# Nanobody mutations against a Phormidesmis DUF2442 domain-containing protein

Target, the DUF2442 domain-containing protein from Phormidesmis: MLATKPITTLIESVSYEAKGRCFEISLDNGSKLLVPVDLLVMELWEDGQLKAVPRPTDAQLSTVQVWSGGRSIDIDCIKQNFGLEQLLRAVAS

Starting nanobody (the binder), numbered sequentially like the target: QVQLQESGGGLVQAGGSLRLSCAVSGITVSDNNMYWYRQAPGKQRELVAIIRPRGSTEYADSAKGRFTISRDNTKNTVYLQMDNLKPEDTAVYYCNAKWFLDDYWGQGTQVTVSS

Predicted structure:
């Protein structure tokens, strides 16, 4: 099937697993997604330019929360947000 | 797949206003950081404004107080309202989304501000 459907699955929960440096994401359809942090592009605006986030600590990454009613995850202290579509594509590559 | 299409550029006199639009498909604008950049001839591309999923916005110093980034989630569209335009605002304006290892860019829309 070439036609895409809207994503109707939502993120039920997210946690940071420090040992593997990845996010564990549980979806409301019963599936789990493991997303290595290194597959995610993280940037902040500093000095008039986007720069890579300084290597996020385990403590910072552990603050990850479900956002937008389950459509994304958010790490507010480093101003990063990743939609479920981004997360799925990251692990499928 | 992911597509961004800018519109709303044109020729305007100094002091005037324009509203740029960026129609987006393939990603949801309210779940991602969305960006406006601009590039004048012979200059480096510069970041103008950001809107984050939580709704916070940031602006380049040259845009603060004159430009407003916003979005309409039902239309999956990002906007840049540009007021009190100056000749130095003349540039091609690009909508941008960053995803995984790639940046996604529109084709750009030309804004020309005459004195």
């Amino acid at each position: 099937m070439l036609a895409t459907k809207p994503i109707t699955t939502l993120i039920e929960s997210v946690s940071y697993e420090a040992k593997g440096r990845c996010f564990e994401i549980s979806l409301d359809n019963g599936s789990k997604l493991l997303v290595p942090v290194d597959l995610l592009v993280m940037e902040l605006w500093e000095d008039g330019q986007l720069k890579a986030v300084p290597r996020p600590t385990d403590a910072q990454l552990s603050t990850v929360q479900v956002w937008s009613g389950g459509r994304s995850i958010d790490i507010d202290c480093i101003k990063q947000n990743f939609g479920l579509e981004q997360l799925l594509r990251a692990v499928a590559s | 797949q992911v597509q961004l299409q800018e519109s709303g550029g044109g020729l305007v006199q100094a002091g005037g206003s324009l509203r740029l639009s960026c129609a987006v498909s393939g990603i949801t604008v309210s779940d991602n950081n969305m960006y406006w950049y601009r590039q004048a001839p012979g200059k480096q591309r510069e970041l103008v404004a950001i809107i984050r999923p939580r709704g916070s916005t940031e602006y380049a110093d040259s845009a603060k107080g004159r430009f407003t980034i916003s979005r309409d989630n039902t239309k999956n569209t990002v906007y840049l309202q540009m007021d009190n335009l100056k000749p130095e605002d003349t540039a091609v304006y690009y909508c941008n989304a960053k995803w995984f290892l790639d940046d996604y860019w529109g084709q750009g829309t030309q804004v020309t501000v005459s004195s």

All structures and binding effects described here were computed, and none was measured.

## CDR2 and the base of CDR3

The first design carried I50L, in CDR2 of the binder, where isoleucine packed against target W45. Its predicted affinity was conserved. No reliable pose emerged for the mutant, although the outcome suggested that a similar hydrophobic side chain could serve here. The starting nanobody remained the parent sequence.

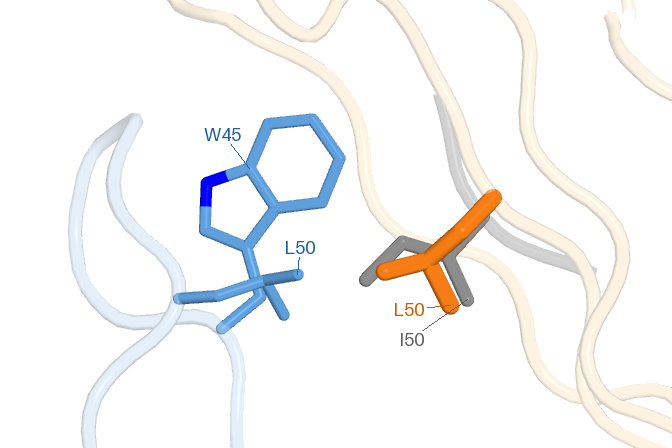
I50L near target W45 and L50, with the old side chain in gray, the new one in orange and target residues in blue. Here and below, any dashes link polar atoms that lie close in one sampled model; a bond that most other predictions lack is treated as absent in the text.

R54H replaced a CDR2 arginine that lay against target W67 and formed salt bridges with target D74 and D76. Predicted binding deteriorated, and the mutation was dropped. The mutant could not be placed with confidence, but histidine, shorter and mostly uncharged, was probably a poor partner for the aspartates.

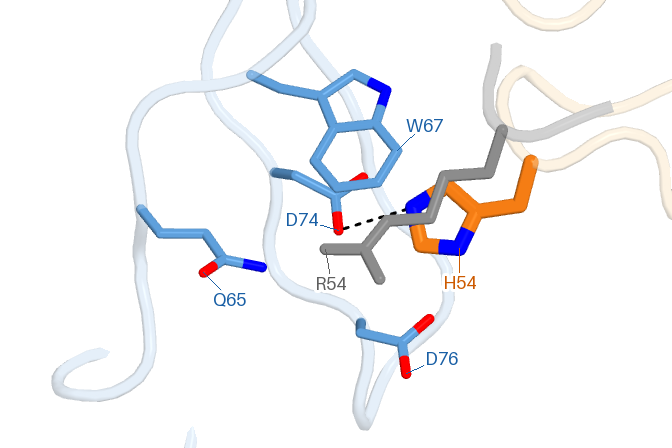
R54H with target Q65, W67, D74 and D76.

K98P altered a CDR3 lysine that rested on target L50. Relative to the parent sequence, this design was predicted to bind about equally well, and it was not kept. Its pose was uncertain, but the result implied that the lysine's charge contributed little.

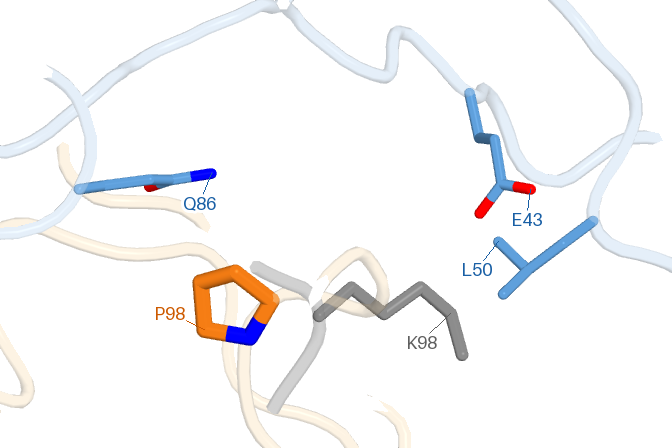
K98P with target E43, L50 and Q86.

## CDR1 and the CDR3 edge beside target R89

D31A shortened a CDR1 aspartate that hydrogen-bonded to target S68, packed against target R71 and S72, and formed a salt bridge with that arginine. The mutation was predicted to be beneficial and entered the parent sequence. Alanine retained only the packing against target R71. The polar contacts may not have repaid the cost of stripping water from a carboxylate, a cost that a methyl group avoids.

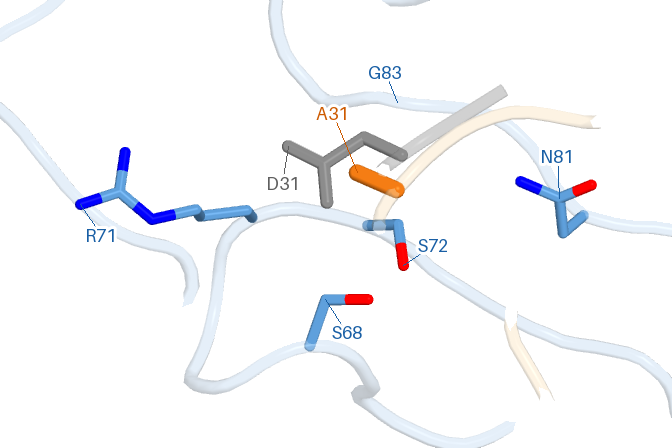
D31A with target S68, R71, S72, N81 and G83.

G26S added a side chain to a CDR1 glycine that only grazed target E85. Modelled binding worsened, and glycine was retained. Serine brushed target T4 and E85, while binder R54 gained a hydrogen bond to target Q65. These contacts did not explain the loss.

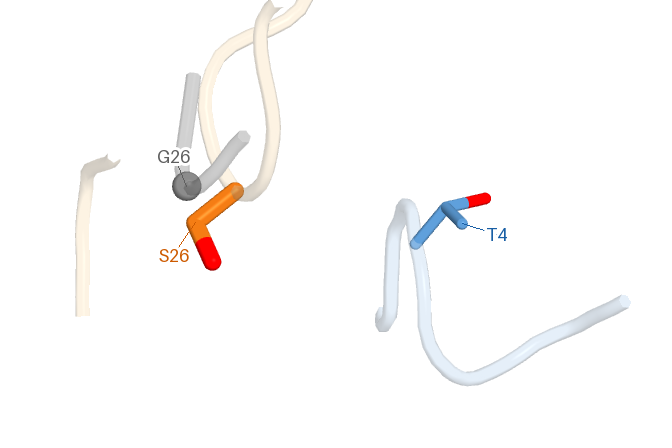
G26S beside target T4.

N32D placed a charge on a CDR1 asparagine in light contact with target N81, G83 and Q86. Predicted affinity was severely compromised, and the design was set aside. No dependable pose was obtained. Aspartate resembles asparagine in shape but cannot donate a side-chain hydrogen bond, which may have mattered beside these neutral residues.

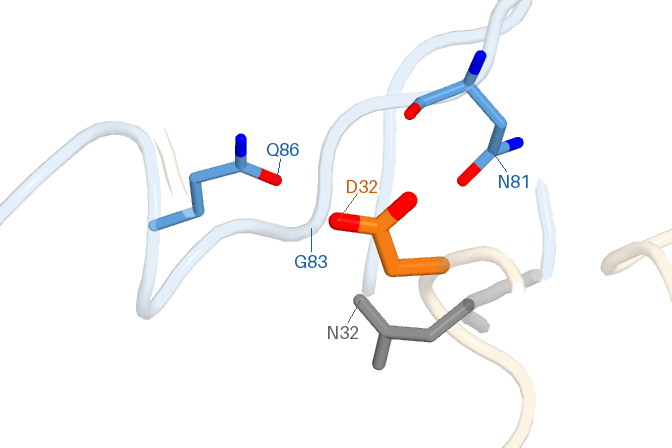
N32D with target N81, G83 and Q86.

D102F exchanged a CDR3 aspartate that formed a salt bridge with target R89, on a helix. Computed binding declined, so aspartate stayed. Phenylalanine found no lasting contact with the target, suggesting that a charge pair had been given up with nothing in return.

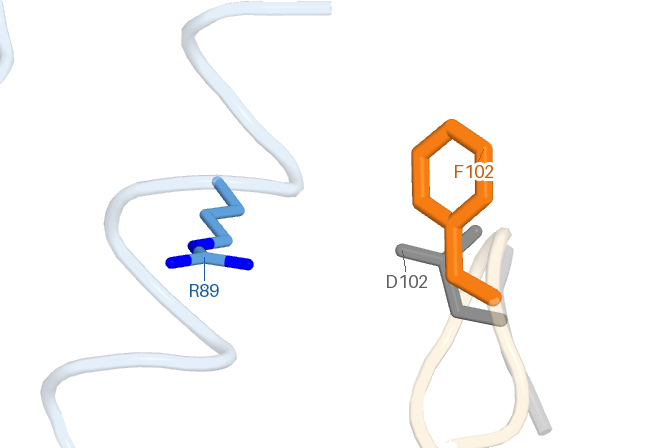
D102F beside target R89.

T28F enlarged a CDR1 threonine that scarcely reached target R71. This design was expected to bind better than the parent sequence and replaced it, now combining T28F/D31A. The ring packed against target P6 and R71. Proline rings and arginine side chains both offer good surfaces for aromatic packing, which plausibly accounted for the gain.

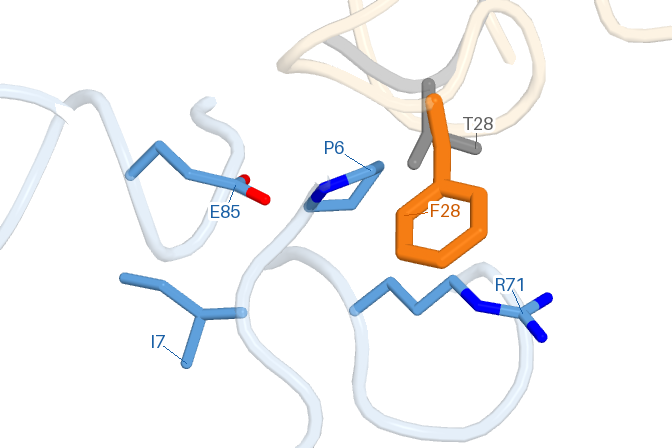
T28F with target P6, I7, R71 and E85.

D102H returned to the CDR3 aspartate, which in the updated parent sequence only skimmed target R89. The mutation was predicted to be harmful and was discarded. Histidine did pack against the arginine, but, taken with D102F, the result suggested that negative charge was worth more here than a ring.

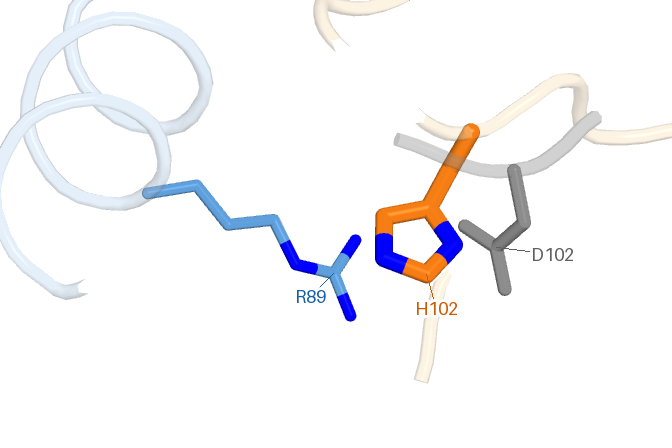
D102H beside target R89.

N32A removed the CDR1 amide that lay loosely against target N81, G83 and Q86. Modelled binding worsened sharply, and asparagine was kept. The pose was again unresolved. Since alanine is uncharged, an unwelcome charge could not explain both losses at this position; the missing hydrogen-bond donor was a possible common cause.

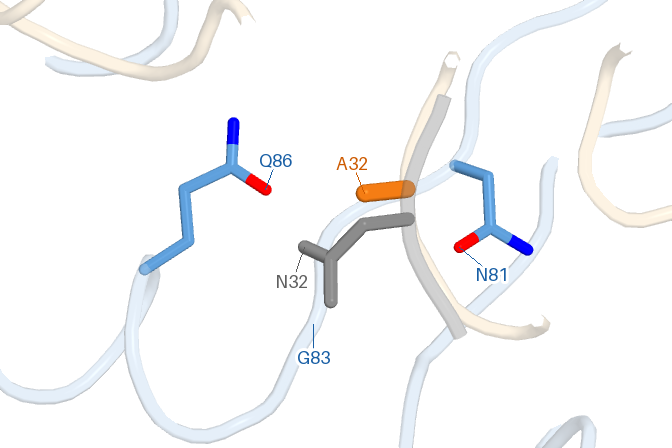
N32A with target N81, G83 and Q86.

S30R replaced a CDR1 serine that hydrogen-bonded to target S68 through both backbone and side chain. Predicted affinity was heavily compromised, and the parent sequence stood. Without a trustworthy pose the cause could only be inferred, but a long, positive side chain would probably be repelled by nearby target R71.

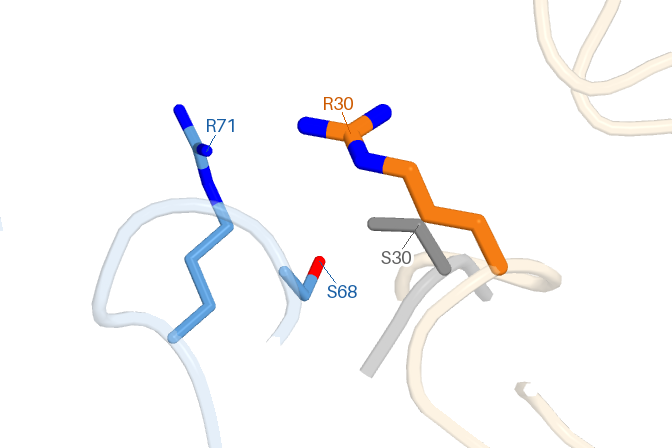
S30R with target S68 and R71.

## CDR3 and CDR1 around the target's C-terminal helix and N-terminal loop

W99I exchanged a CDR3 tryptophan that packed against target E85 and Q86 on the helix. Predicted binding improved greatly, and the parent sequence became T28F/D31A/W99I. Isoleucine kept those contacts and also reached target R89. Elsewhere, binder N32 gained a hydrogen bond to target Q86 and binder F100 packed against target S93, while binder S30 lost its side-chain bond to target S68. The smaller residue may have let both loops settle more closely on the helix.

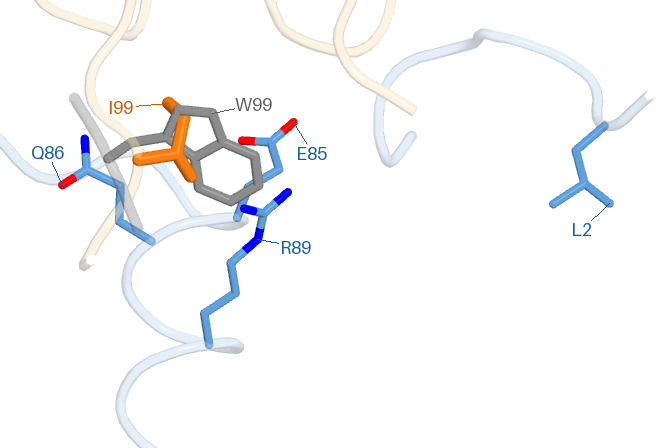
W99I with target L2, E85, Q86 and R89.

G26D introduced a charge at the CDR1 glycine, which now brushed target T4, K5, P6 and E85. The design was expected to bind about as well as the parent sequence and was not adopted. Aspartate merely grazed target E85 and made no salt bridge with target K5, consistent with a peripheral position.

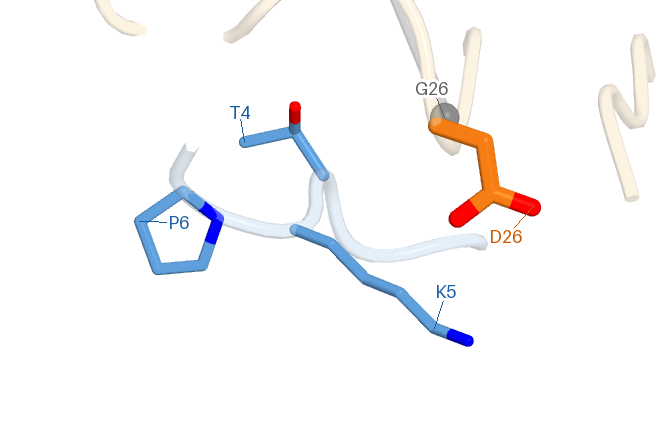
G26D with target T4, K5 and P6.

F28G removed the CDR1 ring that packed against target P6 and R71. This was computed to be harmful, and phenylalanine was retained. Glycine held no steady contact with the target, although binder S30 recovered its side-chain hydrogen bond to target S68. The loss supported the inference that ring packing underlay the benefit of T28F.

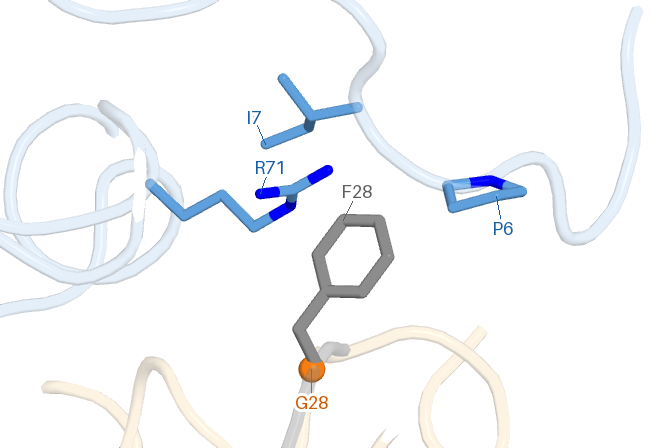
F28G with target P6, I7 and R71.

S30D changed the CDR1 serine, by then bonded to target S68 through its backbone alone. Modelled binding held, and the parent sequence was unchanged. Aspartate preserved that bond and added a salt bridge with target R71, while binder A31 gained a backbone-to-backbone hydrogen bond with target G83. As at binder position 31, pairing with this arginine brought no evident advantage, perhaps because desolvation offset it.

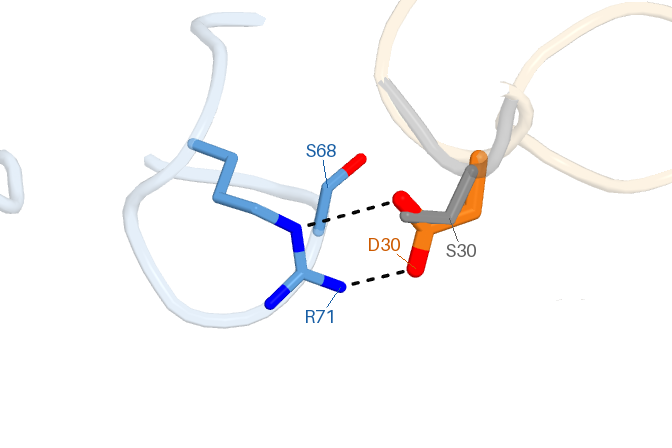
S30D with target S68 and R71.

F100I replaced a CDR3 phenylalanine that nestled against target V41, R89, A90 and S93. Predicted affinity was severely compromised, and the mutation was dropped. Isoleucine packed instead against target L40, Q86 and A90. Binder I27 and I99 both lost contact with target E85, though binder S30 regained its side-chain bond to target S68. Hydrophobicity alone was apparently insufficient, and the broad ring may have held CDR3 in register along the helix.

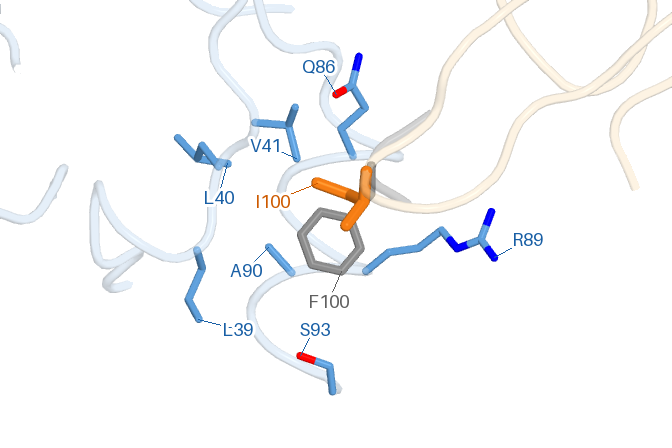
F100I with target L39, L40, V41, Q86, R89, A90 and S93.

N32Y enlarged the CDR1 asparagine, which now hydrogen-bonded to target Q86. Predicted binding remained comparable, and the mutation was not carried forward. Tyrosine packed against target G83, E85 and Q86 and hydrogen-bonded to both backbone and side chain of target E85; binder K98 also gained a backbone hydrogen bond to target Q86. Unlike aspartate and alanine, which were tested in earlier parent sequences, tyrosine offered a neutral hydrogen-bond donor, possibly explaining why it was tolerated.

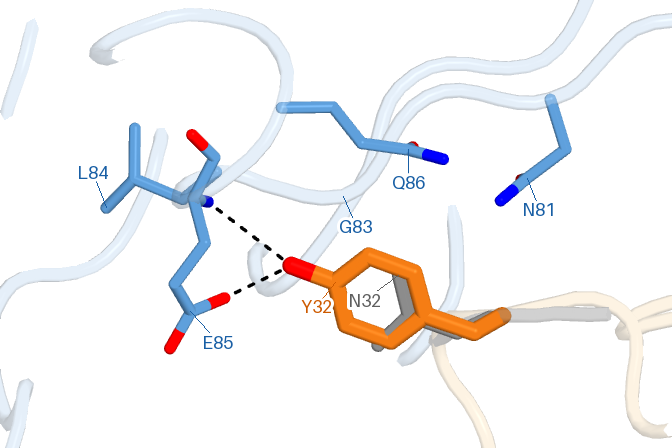
N32Y with target N81, G83, L84, E85 and Q86.

G26Y placed a ring at the CDR1 glycine that lightly touched target T4, K5, P6 and E85. Relative to the parent sequence, it was predicted to bind about the same and was not kept. Tyrosine packed along target T4, K5 and P6, and binder S30 regained its side-chain bond to target S68, but binder I27 lost contact with target E85. These changes may have cancelled out. Tolerance of tyrosine and aspartate left the earlier loss with serine unexplained.

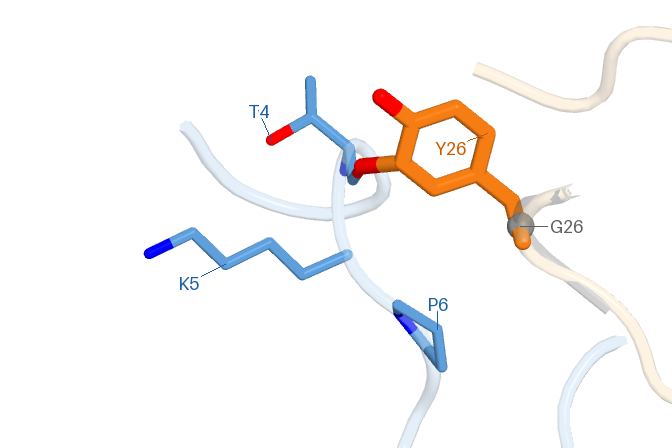
G26Y with target T4, K5 and P6.

## The interface as a whole

The best design was T28F/D31A/W99I, which had a confidently modelled interface and was predicted to bind far better than the starting nanobody.

Its sequence was: QVQLQESGGGLVQAGGSLRLSCAVSGIFVSANNMYWYRQAPGKQRELVAIIRPRGSTEYADSAKGRFTISRDNTKNTVYLQMDNLKPEDTAVYYCNAKIFLDDYWGQGTQVTVSS

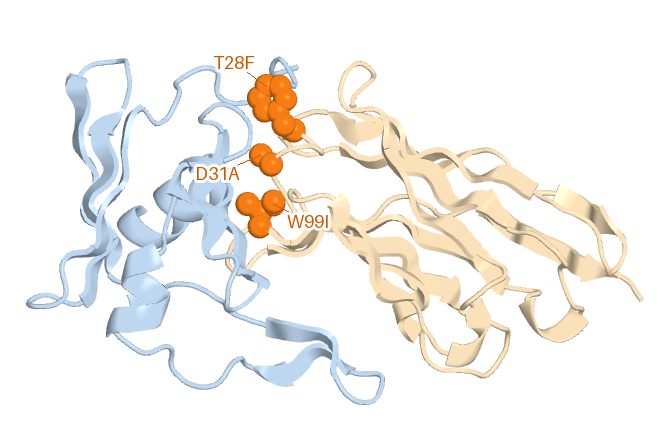
The whole final complex, with the target in pale blue, the binder in pale orange and the side chains of T28F/D31A/W99I as orange spheres.

Along the target's C-terminal helix, the predictions favored a compact aliphatic residue at binder position 99, against target E85, Q86 and R89, and an aromatic ring at position 100, against target V41, R89, A90 and S93. Binder position 32 appeared to need a neutral hydrogen-bond donor near target Q86. Around target R71, they favored packing, from phenylalanine at binder position 28 and alanine at 31, with serine or aspartate acceptable at 30.

Charge pairing was favored between binder R54 and target D74 and D76, and between binder D102 and target R89. Binder Y35, L47, I50, E58, A60 and K98 covered the patch formed by target W45 and L50, although only positions 50 and 98 were varied, with little predicted effect.

The predictions argued against arginine at binder position 30, aspartate or alanine at 32, histidine at 54, rings at 102, and removing the ring at 28 or 100. Nothing tried at position 26 improved on glycine, and additional contacts alone did not reliably raise predicted affinity.